# Fitting a minibinder to hypoxanthine phosphoribosyltransferase

A surface that mixes exposed backbone, hydrophobic side chains and charges of both signs poses a chemical problem: a binder must cover the greasy parts while finding partners for the polar groups it buries. Hypoxanthine phosphoribosyltransferase from Micromonosporaceae presents such a surface, here to a helical minibinder of 72 residues. All structures and binding outcomes below are a model's predictions, not laboratory measurements.

Target sequence: MDADHVADDLESVLLTEDQIRARVQAVAAEIGKDYADRDIVLVGVLGGAATFTVDLARALESQVEIDWMAIRSYTTGKRASGSVRLLKDLDLDIADRDVIIVETVIQTGLTMSWLIANLRQRGPASIAVAALLRKPDTPEFGVPTYIGFDVPDGLIVGYGLDYRGHYRNLRCAAVLAPHTVR

Starting binder: EEEEMTEEEREEEIEYLVDLLSDMFMYYYILSGGEASFEELLELALKELNLEDNPFAPEVAKRFREIFEENR

Folding the sequences together gives this model.
Amino acid sequence: MDADHVADDLESVLLTEDQIRARVQAVAAEIGKDYADRDIVLVGVLGGAATFTVDLARALESQVEIDWMAIRSYTTGKRASGSVRLLKDLDLDIADRDVIIVETVIQTGLTMSWLIANLRQRGPASIAVAALLRKPDTPEFGVPTYIGFDVPDGLIVGYGLDYRGHYRNLRCAAVLAPHTVR
Amino acid sequence: EEEEMTEEEREEEIEYLVDLLSDMFMYYYILSGGEASFEELLELALKELNLEDNPFAPEVAKRFREIFEENR
Repeated sequence: MDADHVADDLESVLLTEDQIRARVQAVAAEIGKDYADRDIVLVGVLGGAATFTVDLARALESQVEIDWMAIRSYTTGKRASGSVRLLKDLDLDIADRDVIIVETVIQTGLTMSWLIANLRQRGPASIAVAALLRKPDTPEFGVPTYIGFDVPDGLIVGYGLDYRGHYRNLRCAAVLAPHTVR
Repeated sequence: EEEEMTEEEREEEIEYLVDLLSDMFMYYYILSGGEASFEELLELALKELNLEDNPFAPEVAKRFREIFEENR
């Protein structure tokens, strides 16, 4: 979906489709240089990762397998549970595999830090992180990290990121107008 | 007393599962090149997420269908 279709809902287009495409190619090239002939397992972190994971996989020249994880922490309500629940685990055995964890946006880095620790226990040959977007003040992860864009705070939609189920198929990344946010 | 989810927690869980379903549906949609039917993609996504027997599955699927129809 082009941004023009929902222009009144948007405050601004943060990144165009062409900017995202060019940057995904550049990120894939850097990964390809670092990984050479090694086969890669991409682990997409569900809740917006489908678009970036597939585009990254298609841009890589190595053999790629794709798997998915979903985790949830419950921090709302009168009493937050504080627990992390693994709602979707990997189907692949990642022992001795070269793994890249893929998120579309890193906000606090808590999800990514938890995943790195969890996956290390499974004996992969290596772990790295790839994210299209990085919000301000995210932590260092202690592993190779590939970032598409550093972006400001704000509610970003498009390129797999939604707001209440909408805008996920927007081909750009955009900031929602205040009147669209409830 | 009540050791189950609060109503607010229940709603947040359903919204989260809808988000996961939407993302997994998009993955299978891309892989099919847009040629698979909505019902085929929905079934694949539910199965991948192990949601077929989840007690929230009927409500999650219903909300996802509504969102999908709105975005047509």

Each design is made from the best so far, the incumbent, and compared with it. Replacements are always in the binder.

## The face of the first helix

The first design changes Asp19 to Glu. The aspartate, in the first helix, forms a salt bridge with the target's Arg168 but lies near the like charge of its Asp162. The design scores below the incumbent. Glutamate rests against the target's Gly47 and loses the salt bridge, so it probably keeps the repulsion without the compensation.

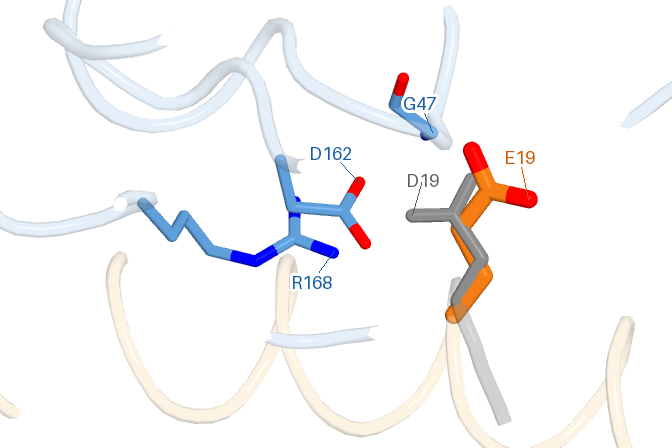
Asp19 to Glu beside Gly47, Asp162 and Arg168, with the old side chain gray, the new one orange and target residues blue. Here and below, any dashes link polar atoms that lie close in one sampled model; the text goes by what most predictions agree on, which may be fewer bonds.

Next come Glu9 to Tyr, Asp19 to Gln and Tyr27 to Phe. Glu9 grazes the target's Thr76, Asp19 pairs with its Arg168, and Tyr27 lies on its Val54 and Trp68. Together they score below the incumbent. Tyr9 reaches the target's Arg79 and Arg85, and Phe27 keeps the old contacts while adding Ile66, but Gln19 only skims its neighbors. The lost salt bridge may matter, though the three effects cannot be separated.

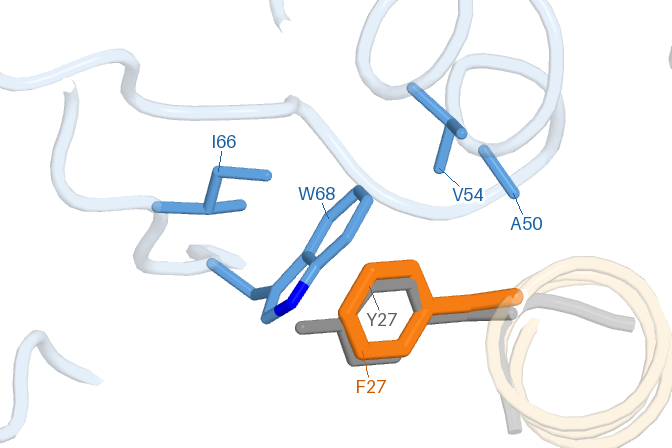
Tyr27 to Phe, with the target's Ala50, Val54, Ile66 and Trp68.

Tyr27 to Leu, made alone, removes the ring that covers the target's Val54 and Trp68. This design scores far below the incumbent, and the model cannot place it reliably. Leucine is hydrophobic too, which suggests that the patch needs the reach and flat face of a large ring.

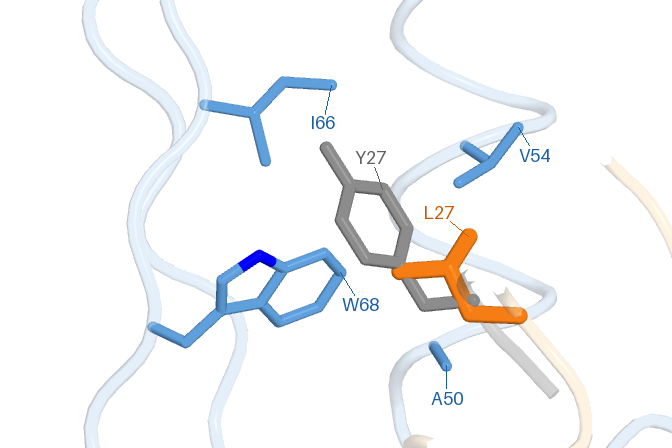
Tyr27 to Leu among the target's Ala50, Val54, Ile66 and Trp68.

The following design pairs Tyr16 to Trp with Asp19 to Asn. Tyr16 hydrogen-bonds to the backbone of the target's Ile71 and leans on its Arg72 and Leu87, while Asp19 sits between its Asp162 and Arg168. The pair scores above the incumbent and is carried forward. Trp16 gives up the hydrogen bond but lies against all three of the tyrosine's partners. Asn19 touches the target's Gly47 and hydrogen-bonds to Arg168 with no charge to repel Asp162. Broader packing, relieved repulsion or both could account for the gain.

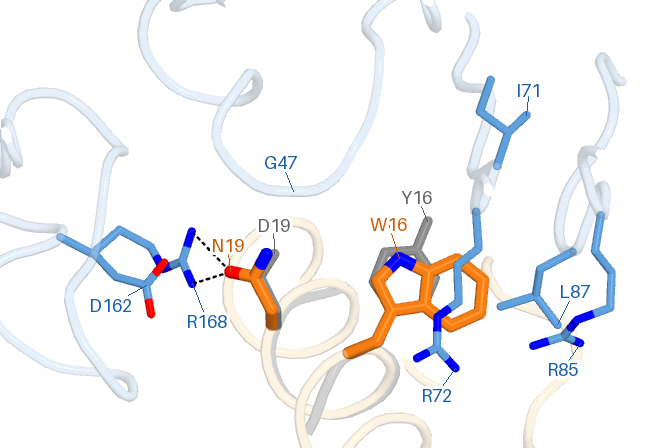
Tyr16 to Trp and Asp19 to Asn, with the target's Gly47, Ile71, Arg72, Arg85, Leu87, Asp162 and Arg168.

Asn19 to Ser then shortens the side chain that meets the target's Gly47 and Arg168. The result scores below the incumbent. Serine hydrogen-bonds to both Asp162 and Arg168 of the target but no longer touches Gly47. Added hydrogen bonds apparently do not make up for the fit of the amide.

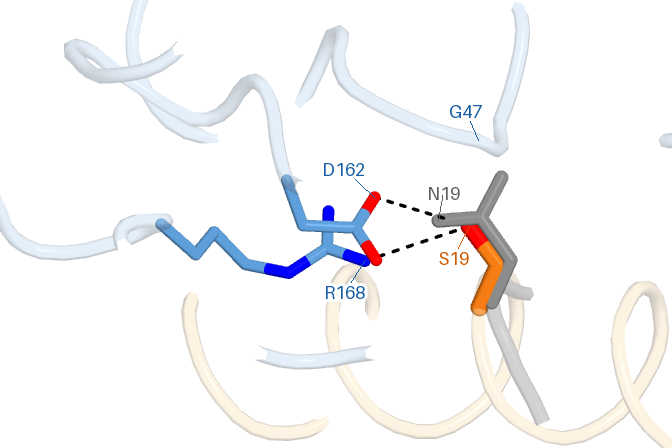
Asn19 to Ser near the target's Gly47, Asp162 and Arg168.

## The flanks of the first helix and the third helix

Leu17 to Gly removes a first-helix side chain that only brushes the target's Leu87. The design scores far below the incumbent. Gly17 has no lasting target contact, while the binder's Glu12 and Glu13 gain hydrogen bonds to the target's Arg72 and Tyr74, respectively. These changes hardly explain so large a drop; more likely, flexible glycine weakens the helix or leaves a gap in the binder's own packing.

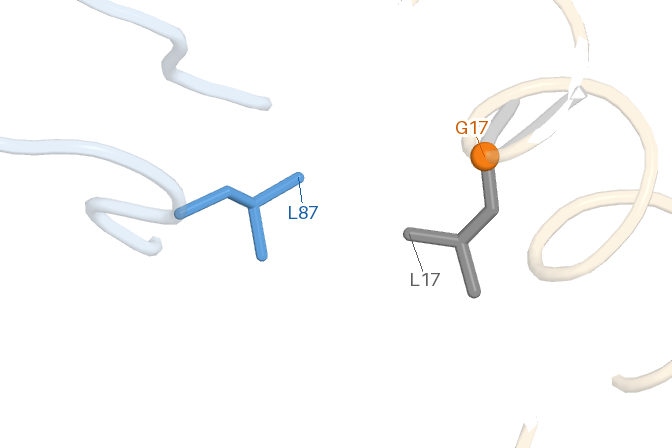
Leu17 to Gly beside the target's Leu87.

Ser22 to Gln lengthens a residue of the same helix that scarcely reaches the target's Arg168. This design scores about level with the incumbent, which stays. Glutamine lies against the target's Gly165 and Arg168, hydrogen-bonding to the backbone of the former and to the latter. The cost of ordering a flexible side chain may offset these contacts.

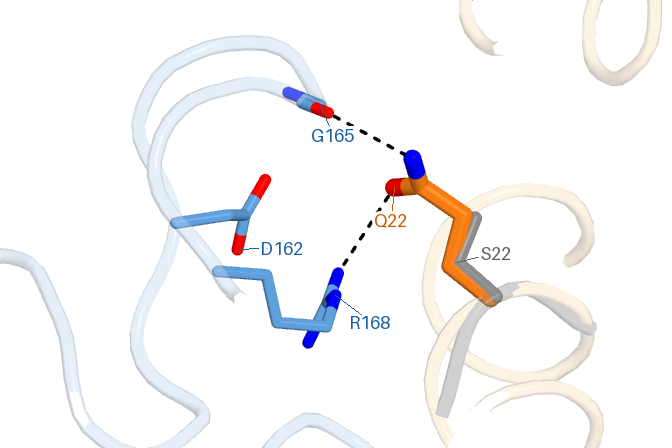
Ser22 to Gln, with the target's Asp162, Gly165 and Arg168.

Another design combines Ile67 to Thr and Arg72 to Leu. Ile67, in the third helix, rests on the target's Gly165, and the binder's terminal Arg72 has no regular partner on the target. The combination scores below the incumbent. Thr67 still meets Gly165, Leu72 stays free, and the binder's Met26 loses the target's Asn169. Reduced hydrophobic cover is plausible, but neither replacement is tested alone.

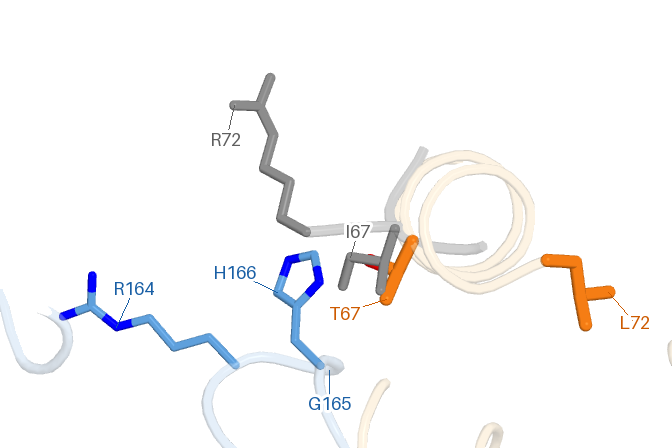
Ile67 to Thr near the target's Arg164, Gly165 and His166.

## The hydrophobic patch and the charged rim

Glu12 to Asp, Tyr27 to His and Glu48 to Phe arrive together. Glu12 forms a salt bridge with the target's Arg72, and Tyr27 covers its Val54 and Trp68. Glu48, in the second helix, pairs with the target's Lys88 close to its acidic Asp67 and Asp91. The design scores far below the incumbent. Asp12 makes only a backbone hydrogen bond to Arg72, His27 keeps the tyrosine's partners, and Phe48 lies on Trp68 and Lys88. The lost salt bridges and the smaller, more polar ring at 27 may all contribute.

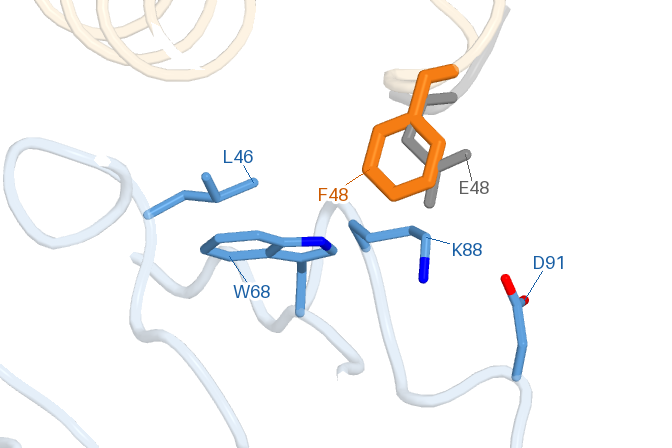
Glu48 to Phe, with the target's Leu46, Trp68, Lys88 and Asp91.

The next set is Glu12 to Ile, Glu13 to Leu and Tyr27 to Glu. Both glutamates pair with the target's Arg72, Glu13 also with its Arg85, and Tyr27 occupies the hydrophobic patch. This set scores far below the incumbent and yields no trustworthy bound structure. Hydrophobic groups now replace the arginines' partners and an acid replaces the ring, and either mismatch could be responsible.

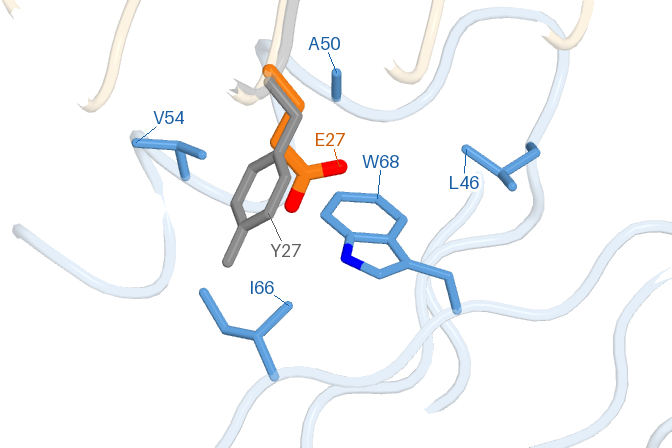
Tyr27 to Glu, laid onto the earlier design's pose, with the target's Leu46, Ala50, Val54, Ile66 and Trp68.

A further design makes Glu2 to Gln, Ile30 to Thr and Glu48 to Asp. Glu2 is in a loop with no stable target contact, Ile30 in the first helix grazes the target's Thr51 and Val54, and Glu48 pairs with its Lys88. It scores below the incumbent. Asp48 keeps the salt bridge, but neither Gln2 nor Thr30 engages the target, and the binder's Met26 loses the target's Ala50, Arg168 and Asn169. Looser packing at this end of the helix is a possible cause, though no single replacement can be blamed.

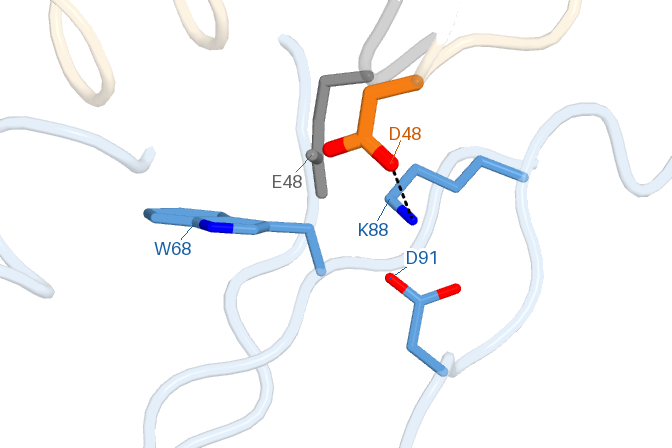
Glu48 to Asp beside the target's Trp68, Lys88 and Asp91.

## Around the glycine loop

Ser22 to Asn puts a short amide where serine lightly touches the target's Arg168. The design scores below the incumbent. Asparagine rests on Arg168 without the hydrogen bonds that glutamine makes, perhaps because it is too short, and it is also a poor helix former.

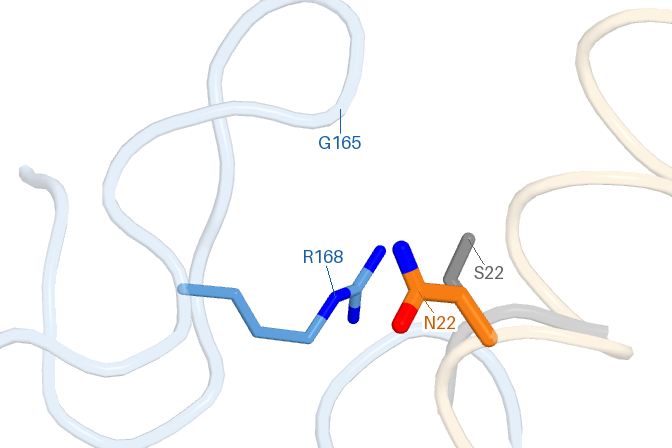
Ser22 to Asn near the target's Gly165 and Arg168.

Asp23 to Glu extends an acid that nestles into the target's glycine loop, hydrogen-bonding to the backbone from Gly47 through Ala50 and pairing with Arg168. It scores below the incumbent. Glutamate keeps the backbone bonds but not the salt bridge. The binder's Asn19, Leu20 and Met26 lose the target's Gly47, Ala70 and Ala50, respectively. Despite new contacts elsewhere, the extra methylene seems to unseat the middle of the helix.

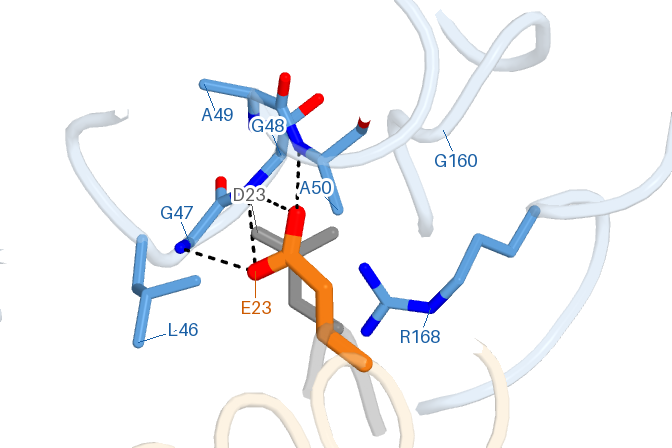
Asp23 to Glu, with the target's Leu46, Gly47, Gly48, Ala49, Ala50, Gly160 and Arg168.

Leu20 to Ile reshapes a first-helix side chain lying on the target's Leu46 and Ala70. This design scores above the incumbent and takes its place. Isoleucine keeps both partners, while the binder's Leu17 settles onto the target's Leu87 and its Glu70 onto the target's His166. The binder's Glu12 loses its salt bridge. Branching nearer the backbone may seat the helix more snugly.

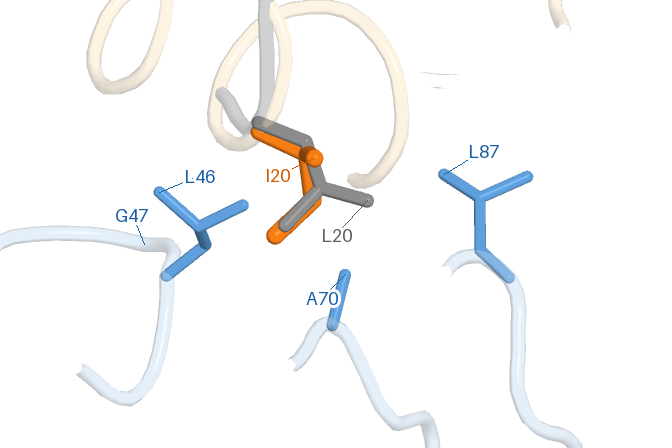
Leu20 to Ile among the target's Leu46, Gly47, Ala70 and Leu87.

Glu4 to Asp, Ser22 to Gln and Leu31 to Ile are then combined. Glu4, in a loop, and Leu31, in the first helix, make no persistent target contact, and Ser22 just reaches the target's Arg168. The design scores above the incumbent and succeeds it. Gln22 again hydrogen-bonds to the target's Gly165 backbone and Arg168, while Asp4 and Ile31 remain unengaged. Because Gln22 alone made no clear difference in the earlier background, the contacts do not settle where the gain comes from.

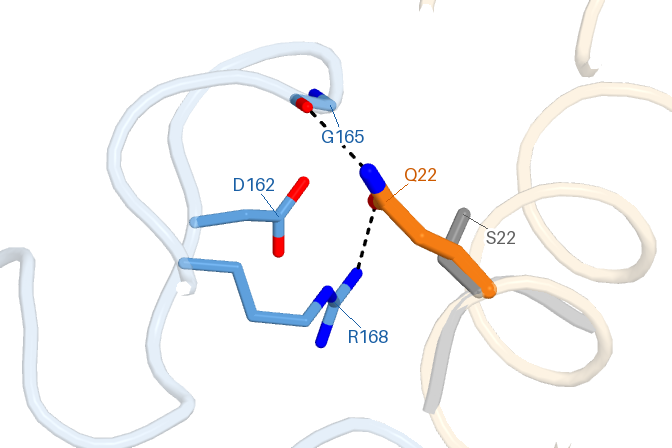
Ser22 to Gln beside the target's Asp162, Gly165 and Arg168.

## What the target wants

This last design is the best overall. It carries Asp4, Trp16, Asn19, Ile20, Gln22 and Ile31, scores far above the start, and has a confidently predicted interface.

Final binder: EEEDMTEEEREEEIEWLVNILQDMFMYYYIISGGEASFEELLELALKELNLEDNPFAPEVAKRFREIFEENR

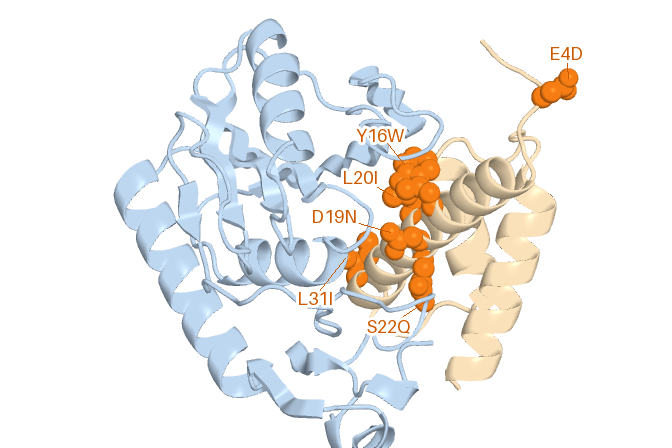
The final complex, with the target pale blue, the binder pale orange and side chains that differ from the start as orange spheres.

The predictions favor a first helix with a short acid, Asp23, set into the backbone of the target's glycine loop and flanked by hydrophobic side chains. Ile20 suits the target's Leu46 and Ala70, Met24 covers its Leu46 and Trp68, and Met26 lies on its Ala50. A large aromatic ring is preferred at 27, against the target's Val54 and Trp68. Trp16, over the target's Ile71, Arg72 and Leu87, is favored in combination with a compact neutral amide at 19, and glutamine fits at 22.

At the rim, the best design keeps Glu13 and Glu48 opposite the target's positive charges, while Ile67, Glu70 and Asn71 meet its Gly165 and His166. The predictions argue against glycine at 17, leucine at 27, glutamate at 19 or 23, serine at 19 and asparagine at 22. Less certainly, since these changes come only in combinations, they discourage histidine or an acid at 27 and stripping the rim of its salt bridges.